Client: The target is a WYL domain-containing protein from Alphaproteobacteria.

Target sequence: MDTIRQGCWREEAVAIGYVDKAGASTERTILPLAITYLDRNLMVLAWCRLREAFRMFEANRISKAQLAGERFRPRRAGLLRSYLAQLQARQR

Starting antibody Fv: VH: QVQLVQSGAEVKKPGASVKVSCKASGYTFKNRLIHWVRQAPGQGLEWIGEFDAEDGETNYNEKFKSKATMTVDTSTNTAYMELSSLRSEDTAVYYCASKFEKFNDGYYDYWGQGTLVTVSS VL: DIQMTQSPSSLSASVGDRVTITCSASSSVSFLYWYQQKPGKAPKLLIYDTSNLQSGVPSRFSGSGSGTDYTFTISSLQPEDIATYYCQQKSGGVITFGQGTKVEIK

A model of the two together, with the target as the first chain:
């Protein structure tokens, strides 16, 4: 989680390993935007490069993380506002 | 070495169906997102839809919801797209595509060679 | 669905010229992608996440932009750059391509 927090603060891409509910492992690059609690789970709100979409990742399913050295554009604040707007639209 | 190899060209009459295959080697579709894109002769790229092999969800371009059916057989590592009720305007090259990342490595974009489907009487 | 409009639809330029292609979205998008397609071939990704150069792509290619307005540039056109170029975005689970820009050598 410290690497994810650094990615958020530094506006830097993070390479992660991720384990789904079925135990299958995948690897991807995320642009981490925020860390929050949802349904008693610590969640990472991010842009998923592989999916070309915003996604939430359960922190306890992140098996490994490393700063990728790549700062991202557009910047985190704008991306986070866009994602939150998408989430609000789904609730309506 | 990653390859997406598609089935061969098809000639069909209006009203028929066709099933295009896309087999991966050096790459697994399991837990991946597979896209289908078409290109009519002399025209641009048109997204048909995506199949998410992570959970079996499909997401179709509204234009193609009643035309295309996408599936993936993970045991044979093959993606399929079936087109029904073919019309002459469905004449196009059909591509499968998928993206790949490896932990702290490159970002890769793989496309099949394309499958020409010709619909004529 | 977000509409993507490329400009120009086609262009002809001399070797060594700077070429600029624009892609305008009907509403704000988060990231934009640029593809090159040579005749008879599948598209090839050049630029991902708006401005990131794909591995193996020459540095004369670049991308920029935000919101609704995005730009693709070839700093010094080469004969092998004859192709059609497409922008692409994904929003709300829907992928949209621009209509394409044909680039030719004079």
């Amino acid at each position: 989680m410290d690497t994810i927090r650094q990615g958020c603060w530094r506006e830097e891409a993070v390479a992660i390993g991720y384990v789904d509910k079925a135990g299958a492992s995948t690897e991807r690059t995320i642009l981490p935007l925020a860390i929050t609690y949802l349904d008693r789970n610590l969640m990472v709100l991010a842009w998923c490069r592989l999916r070309e979409a915003f996604r939430m990742f359960e922190a306890n399913r992140i098996s490994k993380a490393q700063l990728a050295g790549e700062r991202f554009r557009p910047r985190r604040a704008g991306l986070l506002r866009s994602y939150l707007a998408q989430l609000q639209a789904r609730q309506r | 070495q990653v390859q997406l190899v598609q089935s061969g060209a098809e000639v069909k009459k209006p009203g028929a169906s066709v099933k295009v295959s896309c087999k991966a080697s050096g790459y697994t579709f399991k837990n991946r997102l597979i896209h289908w894109v078409r290109q009519a002769p002399g025209q641009g790229l048109e997204w048909i839809g995506e199949f998410d092999a992570e959970d079996g969800e499909t997401n179709y371009n509204e234009k193609f919801k009643s035309k295309a059916t996408m599936t993936v057989d993970t045991s044979t590592n093959t993606a399929y797209m079936e087109l029904s009720s073919l019309r002459s305007e469905d004449t196009a090259v059909y591509y499968c595509a998928s993206k790949f990342e490896k932990f702290n490595d490159g970002y890769y974009d793989y496309w099949g060679q394309g499958t020409l489907v010709t619909v004529s009487s | 669905d977000i509409q993507m409009t490329q400009s120009p639809s086609s262009l002809s330029a001399s070797v060594g010229d700077r070429v600029t292609i624009t892609c305008s979205a009907s509403s704000s998008v988060s990231f934009l992608y640029w593809y090159q397609q040579k005749p008879g071939k599948a598209p090839k990704l050049l630029i991902y996440d708006t401005s990131n150069l794909q591995s193996g792509v020459p540095s004369r290619f670049s991308g920029s932009g935000s919101g609704t307005d995005y730009t693709f540039t070839i700093s010094s056109l080469q004969p092998e750059d004859i192709a059609t170029y497409y922008c692409q975005q994904k929003s709300g689970g829907v992928i949209t391509f621009g209509q394409g820009t044909k680039v030719e050598i004079k």

Consultant: Every binding verdict rests on a predicted interface score, so structures and outcomes alike are computed, not measured.

Client: Numbering each chain sequentially, what does heavy-chain Y107L do? This CDR-H3 tyrosine rests on target R49 and hydrogen bonds to its backbone.

Consultant: It is expected to help, and this design becomes the current lead. Leucine gives up both contacts and only grazes target L50. The contacts don't explain the gain, though a smaller side chain may fit more easily.

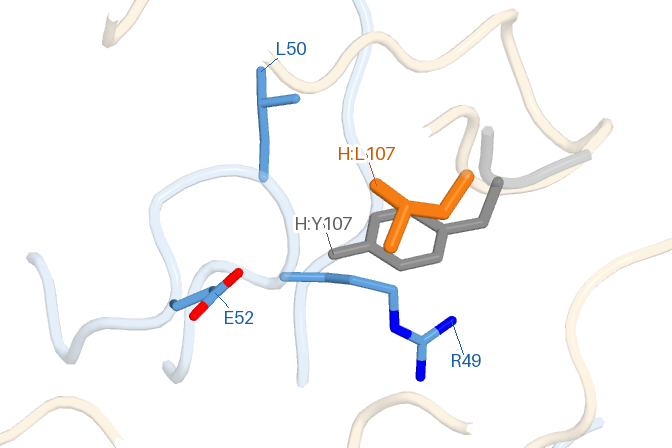
Heavy-chain Y107L near target R49, L50 and E52, with the old side chain gray, the new one orange and target residues blue. Only one of the repeated predictions is pictured each time, with dashes for its possible hydrogen bonds; only those that persist from model to model count as bonds in the text.

Client: What about heavy-chain L33M with light-chain Y33F and N52S? The old residues lie against target R51, lie against target E52 and hydrogen bond to target E70, respectively.

Consultant: Predicted binding is weaker than the current lead's. All three replacements keep those contacts, so neither the cause nor the responsible swap is evident.

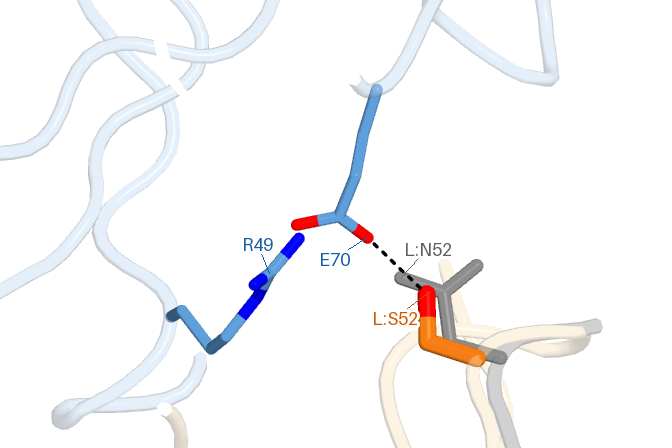
Light-chain N52S with target R49 and E70.

Client: And light-chain N52K alone, at the CDR-L2 position that hydrogen bonds to target E70?

Consultant: It comes out about level in the prediction, so the lead stays. Lysine forms a salt bridge with E70, but hydrogen bonds to target Q66 and W47 disappear elsewhere, perhaps offsetting it.

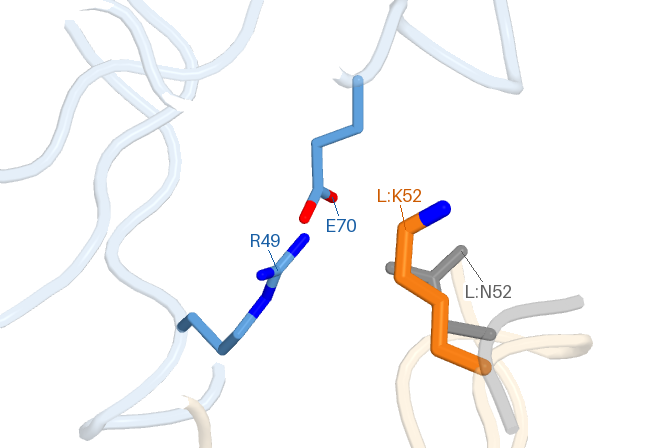
Light-chain N52K with target R49 and E70.

Client: Heavy-chain E101 in CDR-H3 sits against target R28 and T29, hydrogen bonding to T29's side chain and backbone. How does E101V fare?

Consultant: It is predicted to bind far worse. The complex cannot be placed reliably, so there are no new contacts to trust. Valine's side chain cannot hydrogen bond, which suggests that glutamate's polar grip anchors the loop.

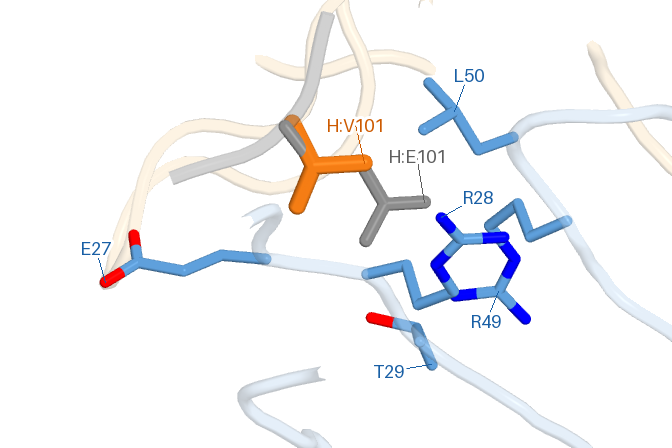
Heavy-chain E101V laid onto the earlier design's pose, with target E27, R28, T29, R49 and L50.

Client: Suppose heavy-chain E101D comes with heavy-chain F103M and light-chain F31M. Besides E101's hold on target T29, F103 covers target A15, I16, E27 and K64 through Q66, while F31 covers target L31, W47, P74 and L79.

Consultant: That design is inferior by the score. Aspartate keeps the T29 hydrogen bonds, but heavy-chain M103 reaches only A15 and E27, and light-chain M31 loses L31. Thinner packing may contribute, though no single swap can be blamed.

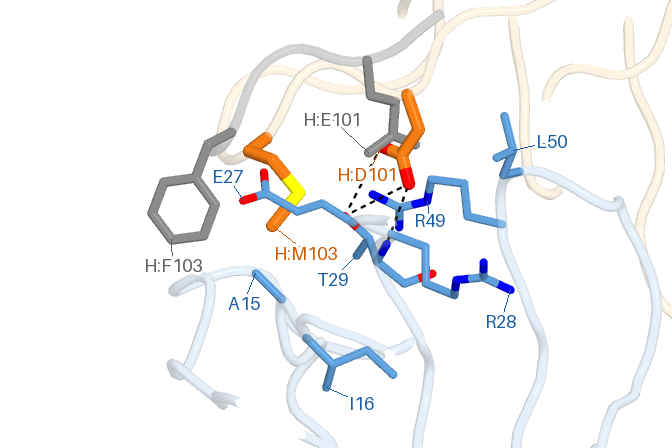
Heavy-chain F103M and E101D, with the old binder laid onto the new pose, near target A15, I16, E27, R28, T29, R49 and L50.

Client: Light-chain Y48 is a framework residue lying against target R49. What happens with Y48Q?

Consultant: The swap is expected to hurt. Glutamine hardly reaches R49, and an aromatic face probably suits arginine's flat, charged end better.

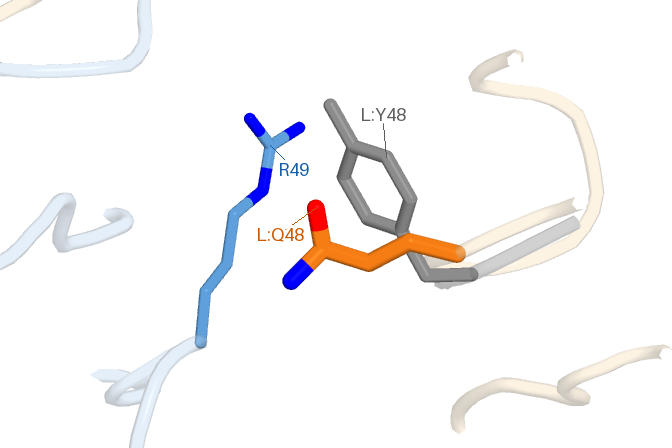
Light-chain Y48Q with target R49.

Client: What about light-chain F31D, where the CDR-L1 ring nestles among target L31, W47, P74 and L79?

Consultant: Predicted binding is much weaker. Aspartate makes no lasting target contact, and light-chain D49 loses its hydrogen bond to W47. A short, charged side chain is likely a poor match for this hydrophobic patch.

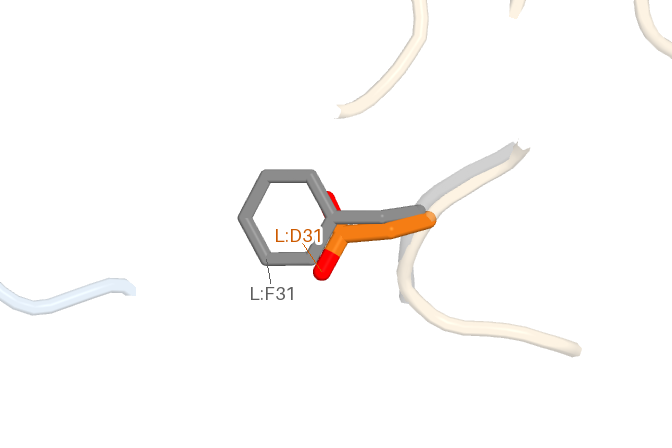
Light-chain F31D, with the old binder laid onto the new pose and no target residue close enough to draw.

Client: How about heavy-chain N31G with light-chain N52K and G92M? N31's backbone hydrogen bonds to target R51, N52 bonds to target E70, and G92 in CDR-L3 has no regular partner.

Consultant: This design comes out far ahead in the prediction and becomes the current lead, carrying all three swaps. Glycine keeps the backbone bond, lysine pairs with E70, and methionine reaches target Q86 and R90. Heavy-chain K30, R32 and E54 also settle against target A24, T26 and D20. Methionine's added surface and glycine's flexibility are both plausible causes. N52K alone makes little difference, but the credit cannot be divided further.

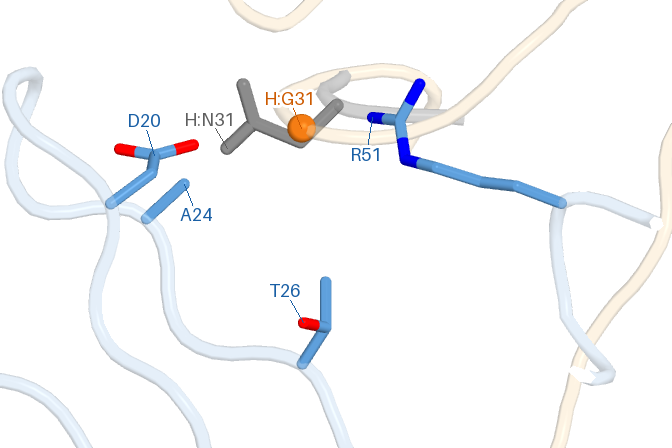
Heavy-chain N31G with target D20, A24, T26 and R51.

Client: What of heavy-chain E54Y and N104S with light-chain S30D? E54 forms salt bridges with target R51 and R55, close to the like-charged target D20. N104 touches target A15 and A68, and S30's backbone bonds to target R75.

Consultant: The combination is predicted to bind worse than the new lead. Tyrosine lies along target D20, K21 and A22 without either salt bridge, and serine has no stable contact. Aspartate keeps the R75 bond, touches target F54 and L79, and bonds to target S82. The lost salt bridges may outweigh these additions, but that swap isn't isolated.

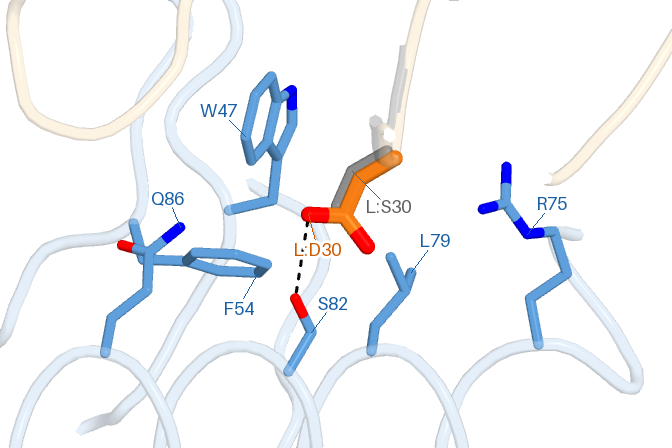
Light-chain S30D with target W47, F54, R75, L79, S82 and Q86.

Client: And heavy-chain N104G alone, replacing the asparagine against target A15 and A68?

Consultant: Predicted binding is essentially unchanged, and the lead holds. Glycine loses both contacts, so they seem to contribute little.

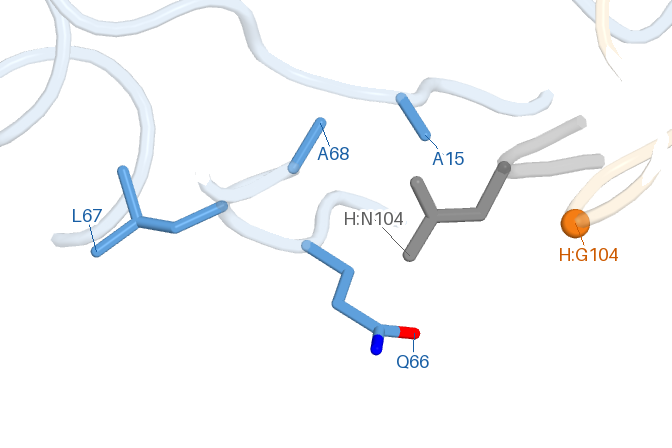
Heavy-chain N104G with target A15, Q66, L67 and A68.

Client: Light-chain Y33 in CDR-L1 presses against target E52. What does Y33E do?

Consultant: It is expected to hurt badly. The new glutamate puts a negative charge beside E52, and light-chain Q88 loses its hydrogen bond to that residue. Repulsion probably compounds the loss of the ring.

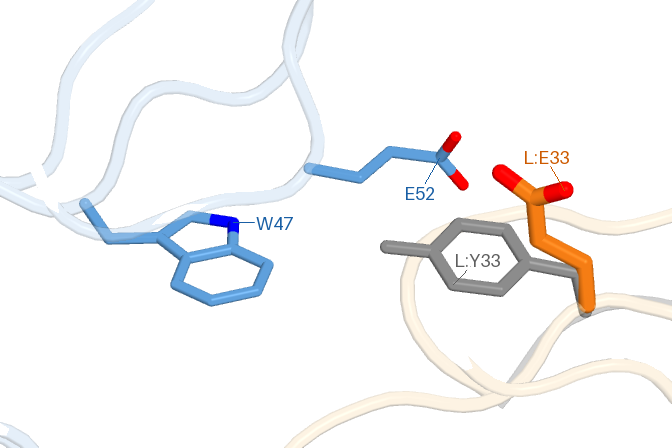
Light-chain Y33E with target W47 and E52.

Client: And light-chain Y33I, at the same position against target E52?

Consultant: That is also far inferior by the score. Isoleucine still touches E52, though several heavy-chain contacts slip elsewhere. Charge alone therefore cannot explain this position, and tyrosine's shape, perhaps with its hydroxyl, seems to matter.

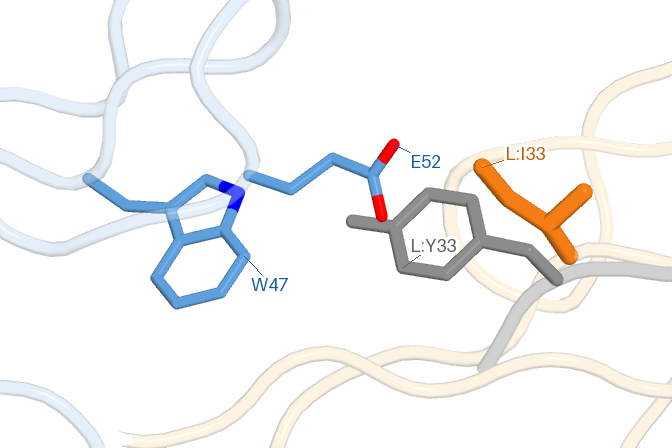
Light-chain Y33I with target W47 and E52.

Client: Heavy-chain F103 spans target A15, I16, E27, K64 and Q66, with a backbone hydrogen bond to E27. How does F103I compare?

Consultant: The prediction is roughly a tie, leaving the lead in place. Isoleucine touches target A15, E27 and R28 and loses the backbone bond, while heavy-chain K30 gains a hold on target A22. That may compensate, and the ring appears dispensable.

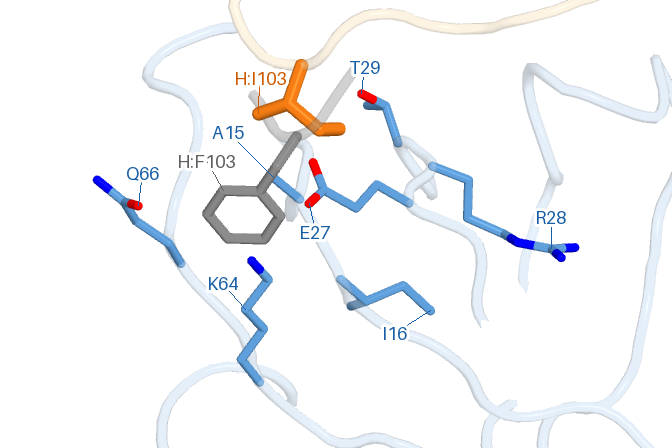
Heavy-chain F103I with target A15, I16, E27, R28, T29, K64 and Q66.

Client: What if light-chain Y48, against target R49, gets the swap Y48K?

Consultant: The design falls behind in the prediction. Lysine still touches R49, but is positively charged like it. Since glutamine also does worse, the missing aromatic face is the likelier shared cause.

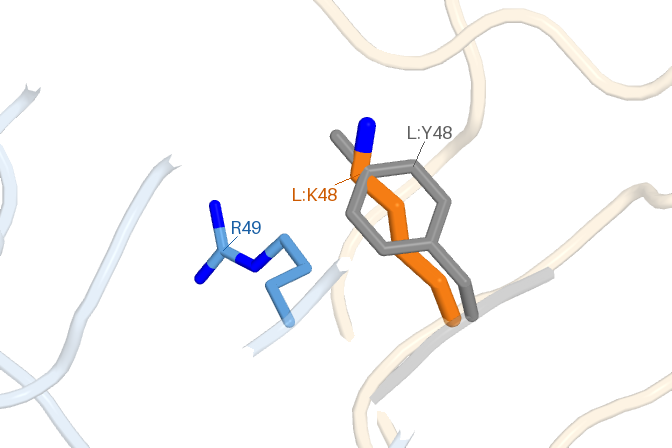
Light-chain Y48K with target R49.

Client: How about heavy-chain F103Y, adding a hydroxyl to the ring that lies on target A15, I16, E27, K64 and Q66?

Consultant: It is predicted to bind about as well, so the lead is unchanged. Tyrosine keeps those contacts and adds a hydrogen bond to Q66's backbone. That bond may merely replace one made with water.

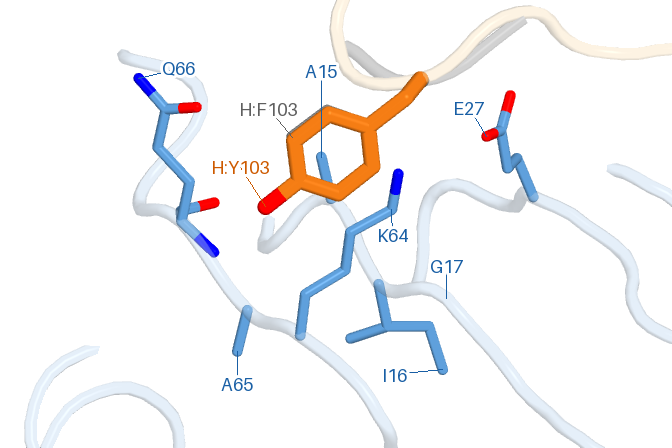
Heavy-chain F103Y with target A15, I16, G17, E27, K64, A65 and Q66.

Client: Heavy-chain F100 in CDR-H3 only brushes target L50. What does F100S do?

Consultant: It is expected to make little difference and is not kept. Serine brushes L50 too, suggesting that this side chain carries little of the interface.

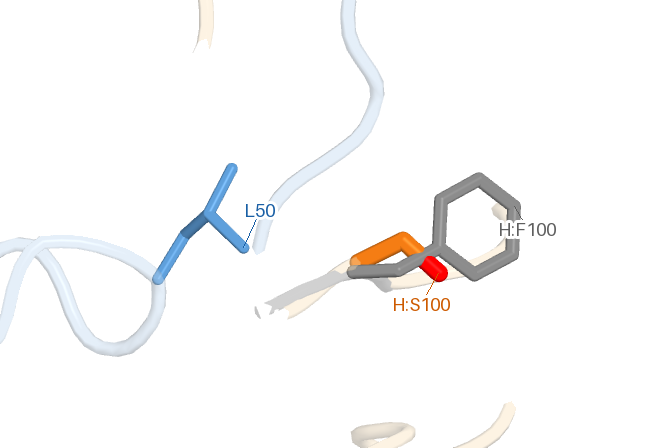
Heavy-chain F100S with target L50.

Client: Which design is best overall?

Consultant: The one with heavy-chain N31G and Y107L plus light-chain N52K and G92M. Its predicted binding is far stronger than the start's, and its interface is modelled with confidence.

Final sequences: VH: QVQLVQSGAEVKKPGASVKVSCKASGYTFKGRLIHWVRQAPGQGLEWIGEFDAEDGETNYNEKFKSKATMTVDTSTNTAYMELSSLRSEDTAVYYCASKFEKFNDGLYDYWGQGTLVTVSS VL: DIQMTQSPSSLSASVGDRVTITCSASSSVSFLYWYQQKPGKAPKLLIYDTSKLQSGVPSRFSGSGSGTDYTFTISSLQPEDIATYYCQQKSMGVITFGQGTKVEIK

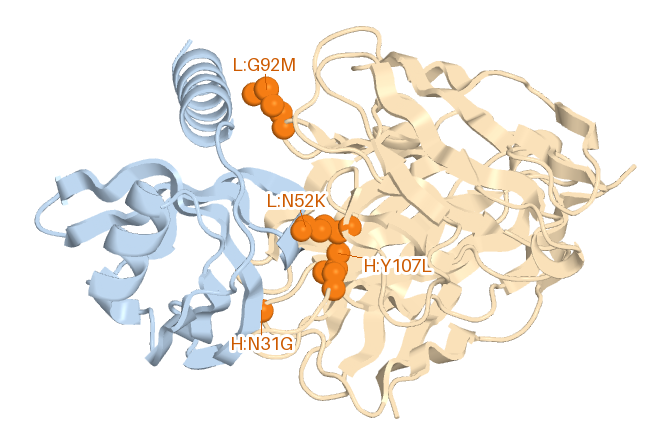
The whole final complex, with the target pale blue, the binder pale orange and side chains that differ from the start as orange spheres.

Client: What does this target want from a binder?

Consultant: The predictions favor glutamate at heavy-chain 101, hydrogen bonding to target T29, and three light-chain aromatics: F31 on the hydrophobic patch around target W47, Y33 against target E52, and Y48 against target R49. The best design also pairs heavy-chain D52 and E54 with target arginines, and heavy-chain K99 with target E52, though these pairs are not tested singly.

They also favor leucine over tyrosine at heavy-chain 107 and, as a set, heavy-chain G31 with light-chain K52 and M92. Heavy-chain 100, 103 and 104 tolerate the single swaps tried. They disfavor valine at heavy-chain 101, acids at light-chain 31 or 33, and giving up the tyrosine ring at light-chain 33 or 48, even when the replacement still touches the target.